# Editing a nanobody against a Verrucomicrobiales carrier domain

An isoleucine on one of the target's helices stood out at this site, with side chains from both CDR2 and CDR3 of the starting nanobody gathered around it. The target was a carrier domain-containing protein from Verrucomicrobiales.

Target sequence: MNVTQTVLEFFDSRGGLPGSTEQEKLACAYLDAKVIDSMGIIDMISHFEDTFGIRFEADDMQSEEFQTVGGLVQVIEKLRAAA

Starting nanobody (VHH): EVQLQASGGGLVQAGGSLRLSCAASGRLSRVKLMAWFRQAPGKEREFVTAILWFVPGTSYTDSVKGRFTISRDNAKNTVYLEMNSLKPEDTAVYYCATIFSSIRRGYLIAEEYDYWGQGTQVTVSS

Modelled complex:
Amino acid sequence: MNVTQTVLEFFDSRGGLPGSTEQEKLACAYLDAKVIDSMGIIDMISHFEDTFGIRFEADDMQSEEFQTVGGLVQVIEKLRAAA
Amino acid sequence: EVQLQASGGGLVQAGGSLRLSCAASGRLSRVKLMAWFRQAPGKEREFVTAILWFVPGTSYTDSVKGRFTISRDNAKNTVYLEMNSLKPEDTAVYYCATIFSSIRRGYLIAEEYDYWGQGTQVTVSS
């Protein structure tokens, strides 16, 4: 299962990310309400915990990485490797 | 572990407002999400609203959208529920609860919550 592809598809299903290239999309600070609404953030966390069999700890959610799409992918990869 | 203390309930006329508080103490660095549930007489406990503790994110059940607002003050370890335009149908015991473990599809389900506060009664008269 490709983490990057799965994450980008999630955002595509919810209105997409700004940017015309994958690199630009991965750099997005998606926690801005304009990109995803408040309900979408809870749904995102729930969906990825289920999909990847991982658990975001409070420290993961507070990390600088969690603030961008690409960083979120890295957090997920790290958590999968530790599982 | 985590202790939750809900307060602020009372008797109010329809159309009125109340503000509930849920003060949290204990091991809070692992809290992911705080939620309000309510239980009306003869009914099952139902989800009202939730807020993520360390990142932006809220969720509301349809019947309270636009009338209720959840907020948090992490400096005070407290979650608030501002209830406006109250209706008799909002009469219930209100409970706050928290999830440490997985949020998965379970945050709407009371049985998935790790810690619960005592309830506070909200009564809305016609």

All structures and binding effects were computed, and none was measured. Numbering runs sequentially along each chain and follows no antibody scheme.

That isoleucine, I42, belonged to a nonpolar target surface with I41, I45, M61 and F66. The target's acidic E49 and D50 formed salt bridges with binder K32 and R105, respectively. Each variant was made from the best design so far, and its edits, all in the binder, were carried forward only if predicted binding improved.

## L52Y

L52 in CDR2 rested against target I41, I42 and I45. Tyrosine here was computed to be strongly unfavorable. No reliable pose emerged, so its contacts were unknown, but a large ring with a polar tip probably fitted poorly among the isoleucines.

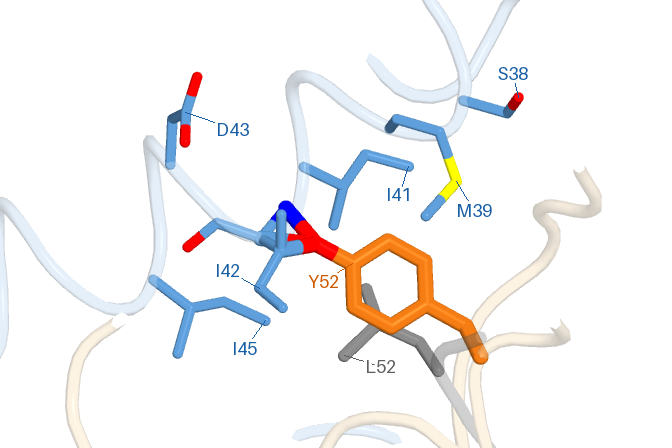
L52Y, with the old side chain in gray, the new one in orange and target residues, including I41, I42 and I45, in blue. The close-ups each come from a single predicted structure, whose polar contacts are dashed; the text counts only contacts that most of the models share.

## G57K

G57 in CDR2 only grazed target S38, I41 and I42. With lysine, computed binding went down. The new residue lay against target S38 and I41 and hydrogen-bonded to the L31 backbone, but the pose moved, and binder K32, L52 and F54 each gave up a contact. Making room for a side chain may have displaced the loop.

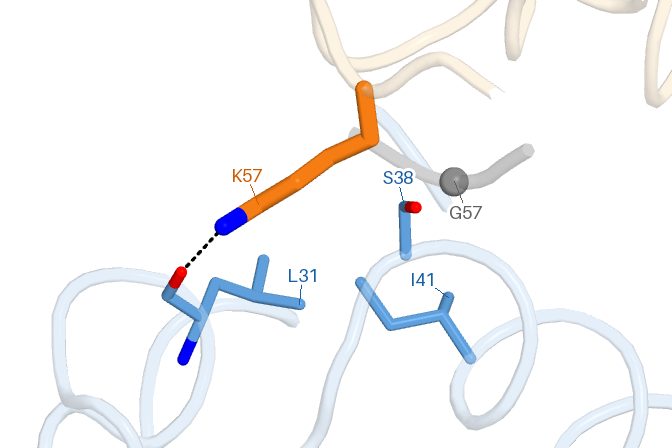
G57K with target L31, S38 and I41.

## S29V and V55I

S29 in CDR1 brushed target A58 and Q62, while V55 in CDR2 sat on target M61 and F66. The pair was predicted to be tolerated, without a gain, and was not kept. I55 retained valine's partners, V29 stayed peripheral, and binder R30 gained a salt bridge with target E57. The nonpolar patch apparently accepted either branched side chain.

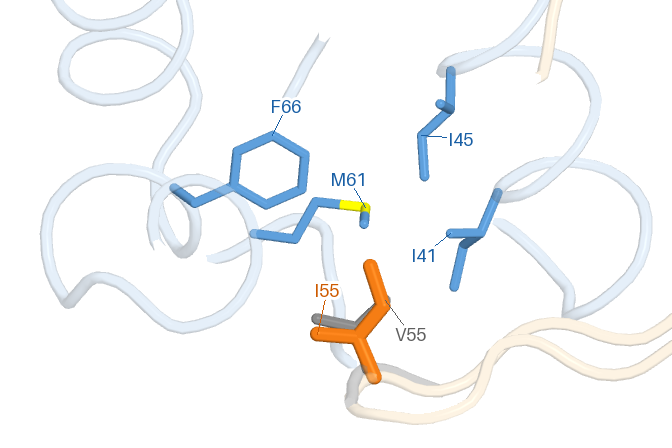
V55I with target I41, I45, M61 and F66.

## P56I

P56 in CDR2 made glancing contact with target L31 and I41. The isoleucine variant was a poorer predicted binder. I56 hardly reached target I41, and in the shifted pose binder K32 lost its hold on target F56 and M61, although binder S29 gained hydrogen bonds. Proline's rigid ring may have helped shape the loop.

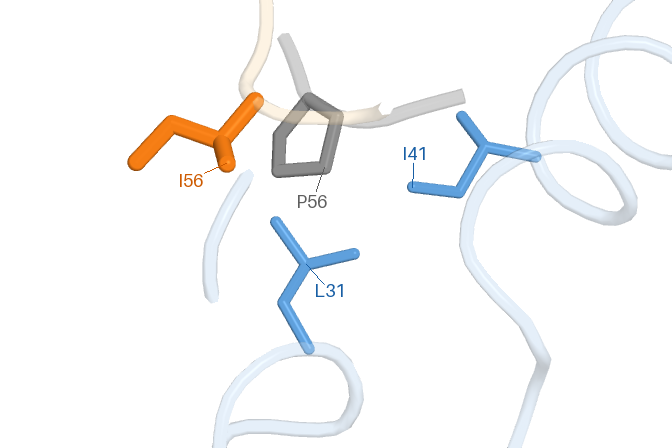
P56I beside target L31 and I41.

## F54L and G57A

In CDR2, F54 lay against target A58 and Q62, and G57 skimmed target S38, I41 and I42. Together the edits were predicted to be severely damaging. The binder could not be placed with confidence. Losing the aromatic ring, crowding the glycine position or both could have been responsible.

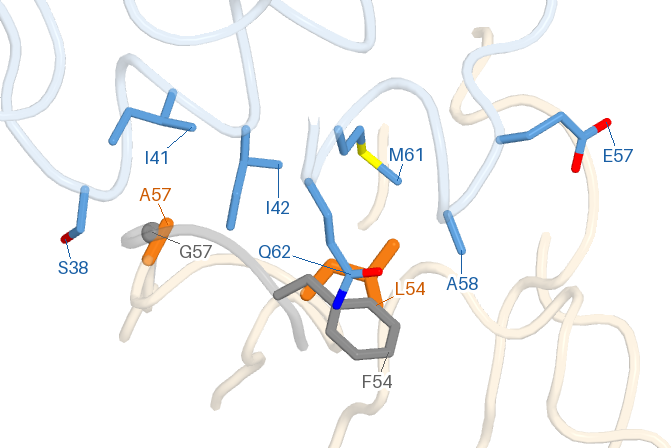
F54L and G57A with target residues including S38, I41, I42, A58 and Q62.

## G57D

Aspartate replaced the CDR2 glycine that lightly touched target S38, I41 and I42. The edit was computed to be unfavorable, and no dependable pose was found. Since both a positive and a negative side chain had fared poorly, limited space or a need for glycine's backbone freedom seemed likelier than a charge effect.

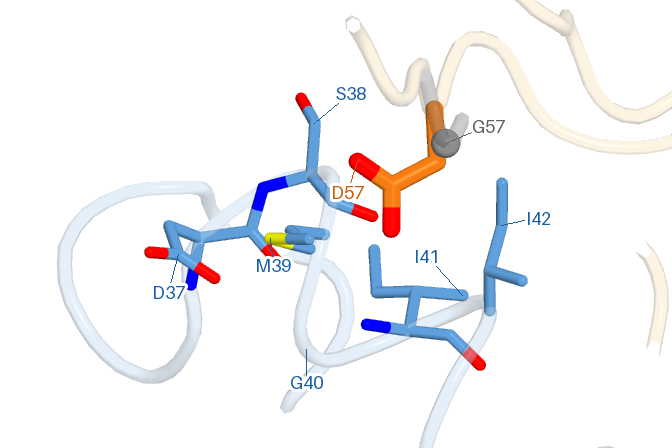
G57D laid onto the earlier design's pose, with target residues D37 through I42.

## R30F and F54L

R30 in CDR1 lay at the fringe of target E57 and A58, and F54 in CDR2 covered target A58 and Q62. The combination was predicted to destabilize the complex. F30 settled on target R55, F56 and E57, and L54 on target A58, M61 and Q62. However, the pose shifted, separating binder K32 and V55 from target M61 and binder L52 from target I45. Those losses may have outweighed the gains, though neither edit was isolated.

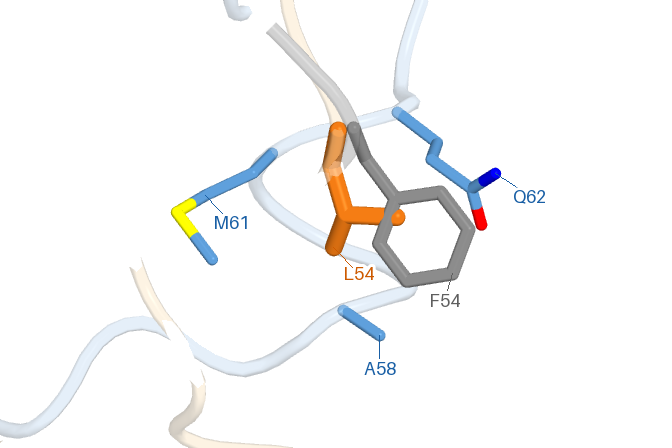
F54L with target A58, M61 and Q62.

## V31F and T58A

V31 in CDR1 scarcely met target A58, while T58 in CDR2 shared a backbone-to-backbone hydrogen bond with target M39. Computed binding fell with this pair. F31 grazed target M61, and the binder's new A58 bonded through its backbone to target S38. The binder also moved, losing hydrogen bonds to target F56 and E49. Either edit could have caused the rearrangement.

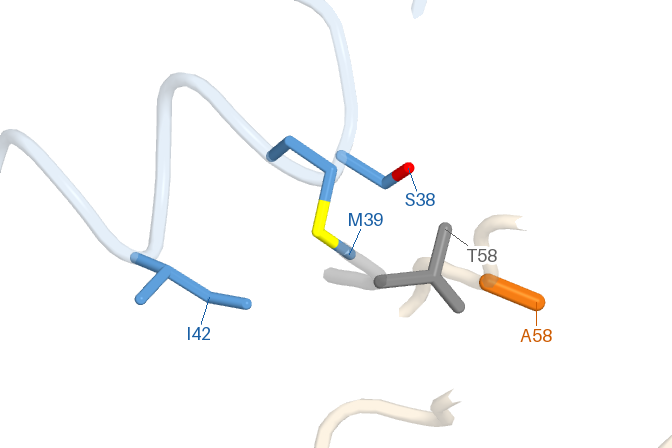
T58A near target S38, M39 and I42.

## P56V

Valine took the place of the CDR2 proline that brushed target L31 and I41. This edit was predicted to be damaging. V56 found no lasting partner, and the pose shifted with the same losses at binder K32 as under P56I. The resemblance supported the idea that proline held the loop in a useful shape.

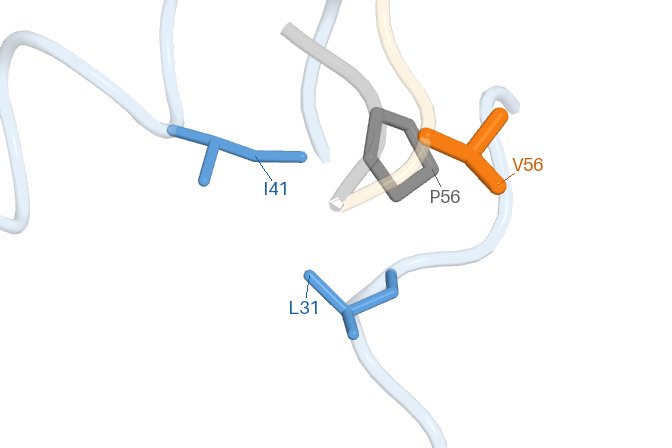
P56V beside target L31 and I41.

## F54M

The ring of F54 in CDR2 leaned on target A58 and Q62. Methionine made the nanobody a poorer predicted binder. It kept target Q62 but lost A58, suggesting that a flexible chain covered this helical surface less well than a broad, flat ring.

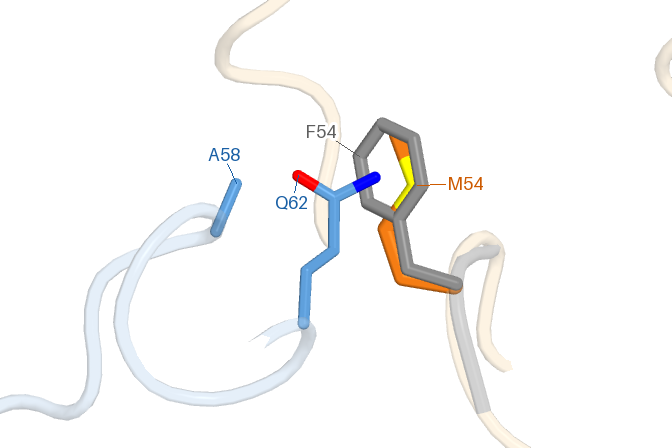
F54M with target A58 and Q62.

## L33Y

L33 in CDR1 only just reached target I42. With tyrosine, computed binding went up, and this variant became the best design so far. Y33 packed against I42, plausibly because its longer ring closed a gap left by leucine. Binder S101 gained a hydrogen bond to target E57, while binder S102 lost its bond to target E49, and binder L52 and I103 came off target I45.

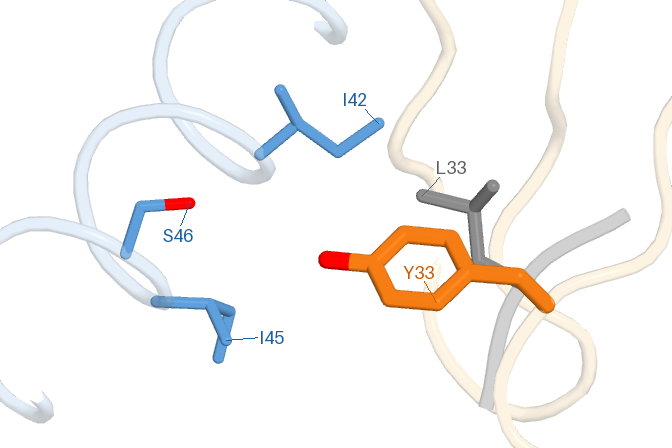
L33Y with target I42, I45 and S46.

## V55I and F100Y

In the design now carrying Y33, V55 in CDR2 contacted target M61 and F66, and F100 in CDR3 had no consistent target partner. The pair was computed to be highly unfavorable and was dropped. I55 kept the same partners and Y100 found none, while hydrogen bonds from binder T58 to target S38 and binder S101 to target E57 disappeared. Contacts at the edited positions did not explain so large a decline.

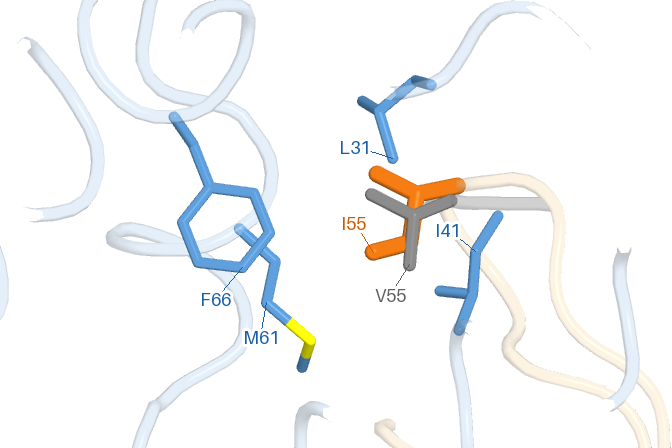
V55I with target L31, I41, M61 and F66.

## V55I and I103G

V55 in CDR2 rested on target M61 and F66, and I103 in CDR3 by now only skimmed target R55. These edits were predicted to stabilize the complex, and both joined Y33 in the best design so far. I55 reached target I41 and I45 as well as M61 and F66, while G103 remained marginal. Fuller nonpolar packing may have helped, as may a more flexible CDR3. Neither edit was tested alone, and the other pairs containing V55I had brought no gain.

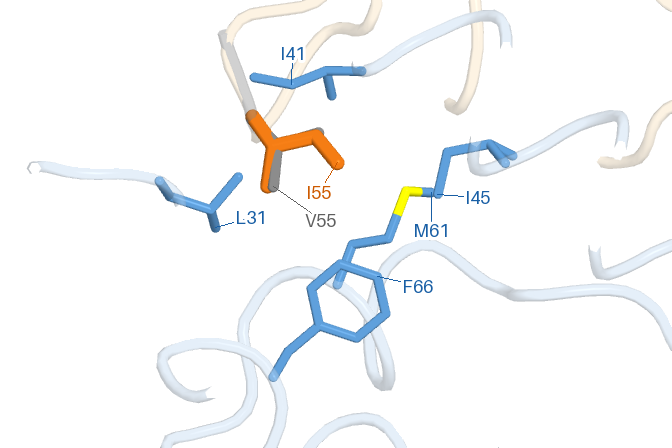
V55I among target L31, I41, I45, M61 and F66.

## T58V

T58 in CDR2 now lay against target S38, with a backbone-to-backbone hydrogen bond and further hydrogen bonding to that serine. Valine left computed binding essentially unchanged and was not adopted. It preserved the backbone bond and the packing, so threonine's hydroxyl appeared dispensable when its branched shape remained.

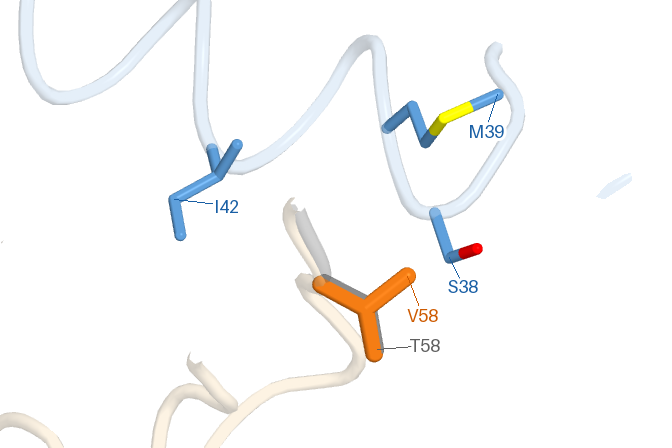
T58V near target S38, M39 and I42.

## S101A

At this stage S101 in CDR3 made only faint contact with target E57. Alanine was predicted to be tolerated but offered no advantage, so serine stayed. A101 had no persistent target contact, which suggested that the hydroxyl contributed little in this design.

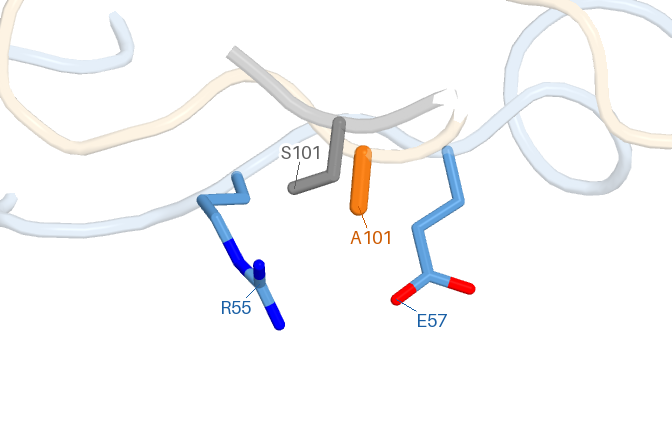
S101A with target R55 and E57.

## Y107F

Y107 in CDR3 pressed against target I42. Phenylalanine was computed to be neutral and was not carried forward. F107 met the same isoleucine, so the contact probably depended on the ring that the two side chains share.

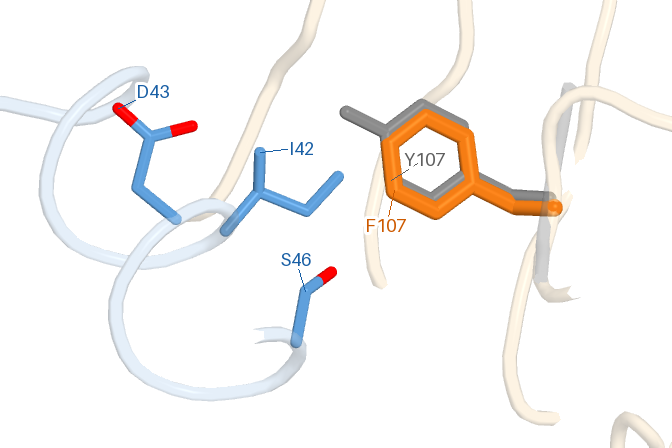
Y107F with target I42, D43 and S46.

## Y33I

Y33 in CDR1 had its ring against target I42. Computed binding went down sharply with isoleucine. I33 hardly touched I42, binder L52 left target M61, and binder T58 lost packing and a hydrogen bond with target S38. Like the original leucine, isoleucine seemed too short to span the gap.

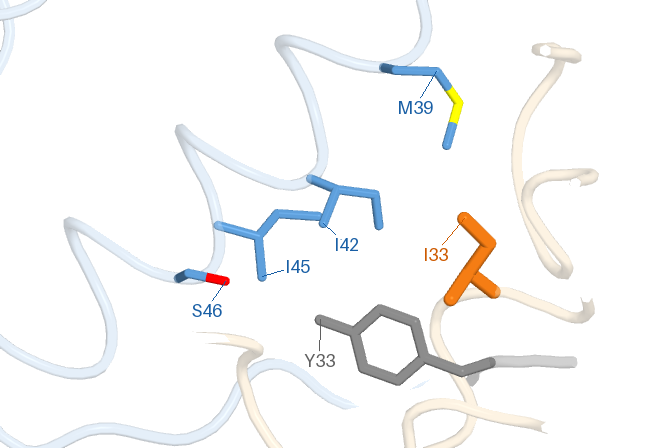
Y33I with target M39, I42, I45 and S46.

## S29I and T58D

S29 in CDR1 sat at the edge of target A58, D59 and Q62, while T58 in CDR2 packed and hydrogen-bonded with target S38. The variant was a poorer predicted binder. I29 remained peripheral, D58 kept only the backbone bond, and binder I55 lost target I41. Aspartate may have lacked the shape to fit against the serine, but a cost from S29I could not be excluded.

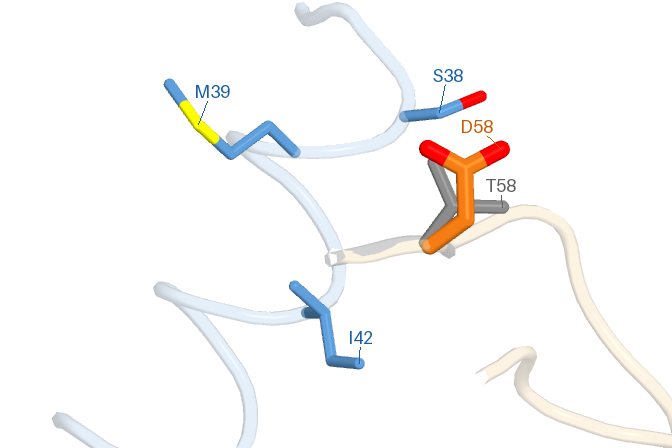
T58D near target S38, M39 and I42.

## T58V and F100Y

T58 in CDR2 engaged target S38 through packing and hydrogen bonds, and F100 in CDR3 made no regular target contact. The pair was predicted to be tolerated, with no improvement to carry forward. V58 retained the backbone bond and packing, and Y100 grazed target E57. The steep decline seen earlier with V55I and F100Y therefore seemed to depend on the surrounding sequence.

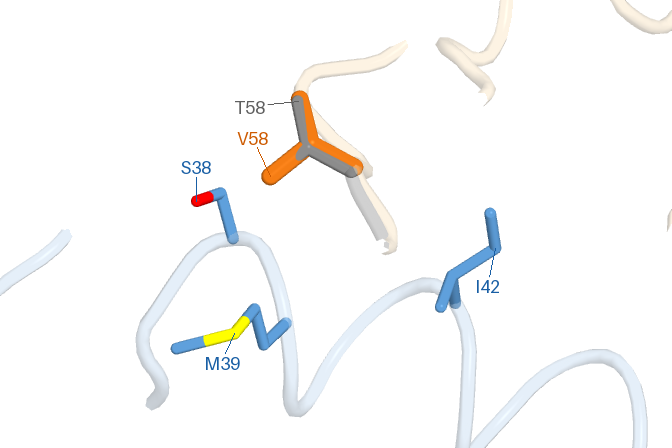
T58V with target S38, M39 and I42.

## The final design

The overall best design carried L33Y, V55I and I103G. It was a far better predicted binder than the starting nanobody, and its interface was modelled with confidence.

Final sequence: EVQLQASGGGLVQAGGSLRLSCAASGRLSRVKYMAWFRQAPGKEREFVTAILWFIPGTSYTDSVKGRFTISRDNAKNTVYLEMNSLKPEDTAVYYCATIFSSGRRGYLIAEEYDYWGQGTQVTVSS

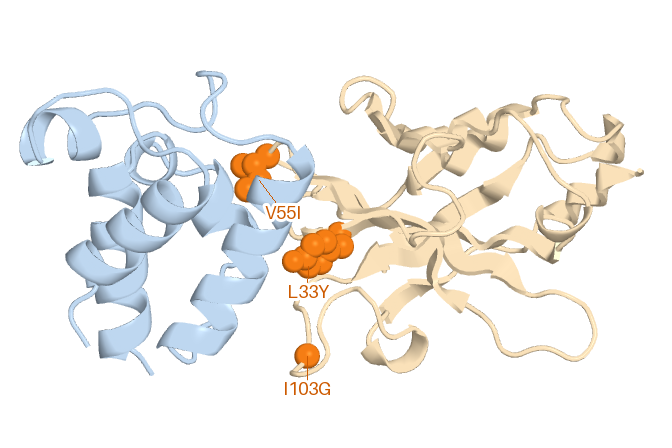
The whole final complex, with the target in pale blue, the binder in pale orange and the side chains that differ from the start as orange spheres.

## What this target wants from a binder

The predictions favored close nonpolar packing, mostly from CDR1 and CDR2. Target I42 was surrounded by binder Y33, L52, S59 and Y107. Tyrosine was preferred to leucine or isoleucine at binder position 33, leucine to tyrosine at 52, and either tyrosine or phenylalanine served at 107. Binder F54 covered target A58 and Q62 with its ring. Binder I55 spanned target I41, I45, M61 and F66, although its predicted advantage appeared only together with G103.

Polar contacts completed the modelled interface. Binder K32, which was never edited, formed a salt bridge with target E49 and a hydrogen bond to the target F56 backbone. Binder position 58 paired its backbone with target S38 and accepted a small branched residue, threonine or valine.

The predictions argued against replacing binder P56 or G57, even though both began with little target contact, and against a bulky ring at 52, methionine at 54 or a shorter aliphatic side chain at 33. New contacts at binder positions 29 and 30 were a poor guide, since computed binding went down whenever they came with a shifted pose.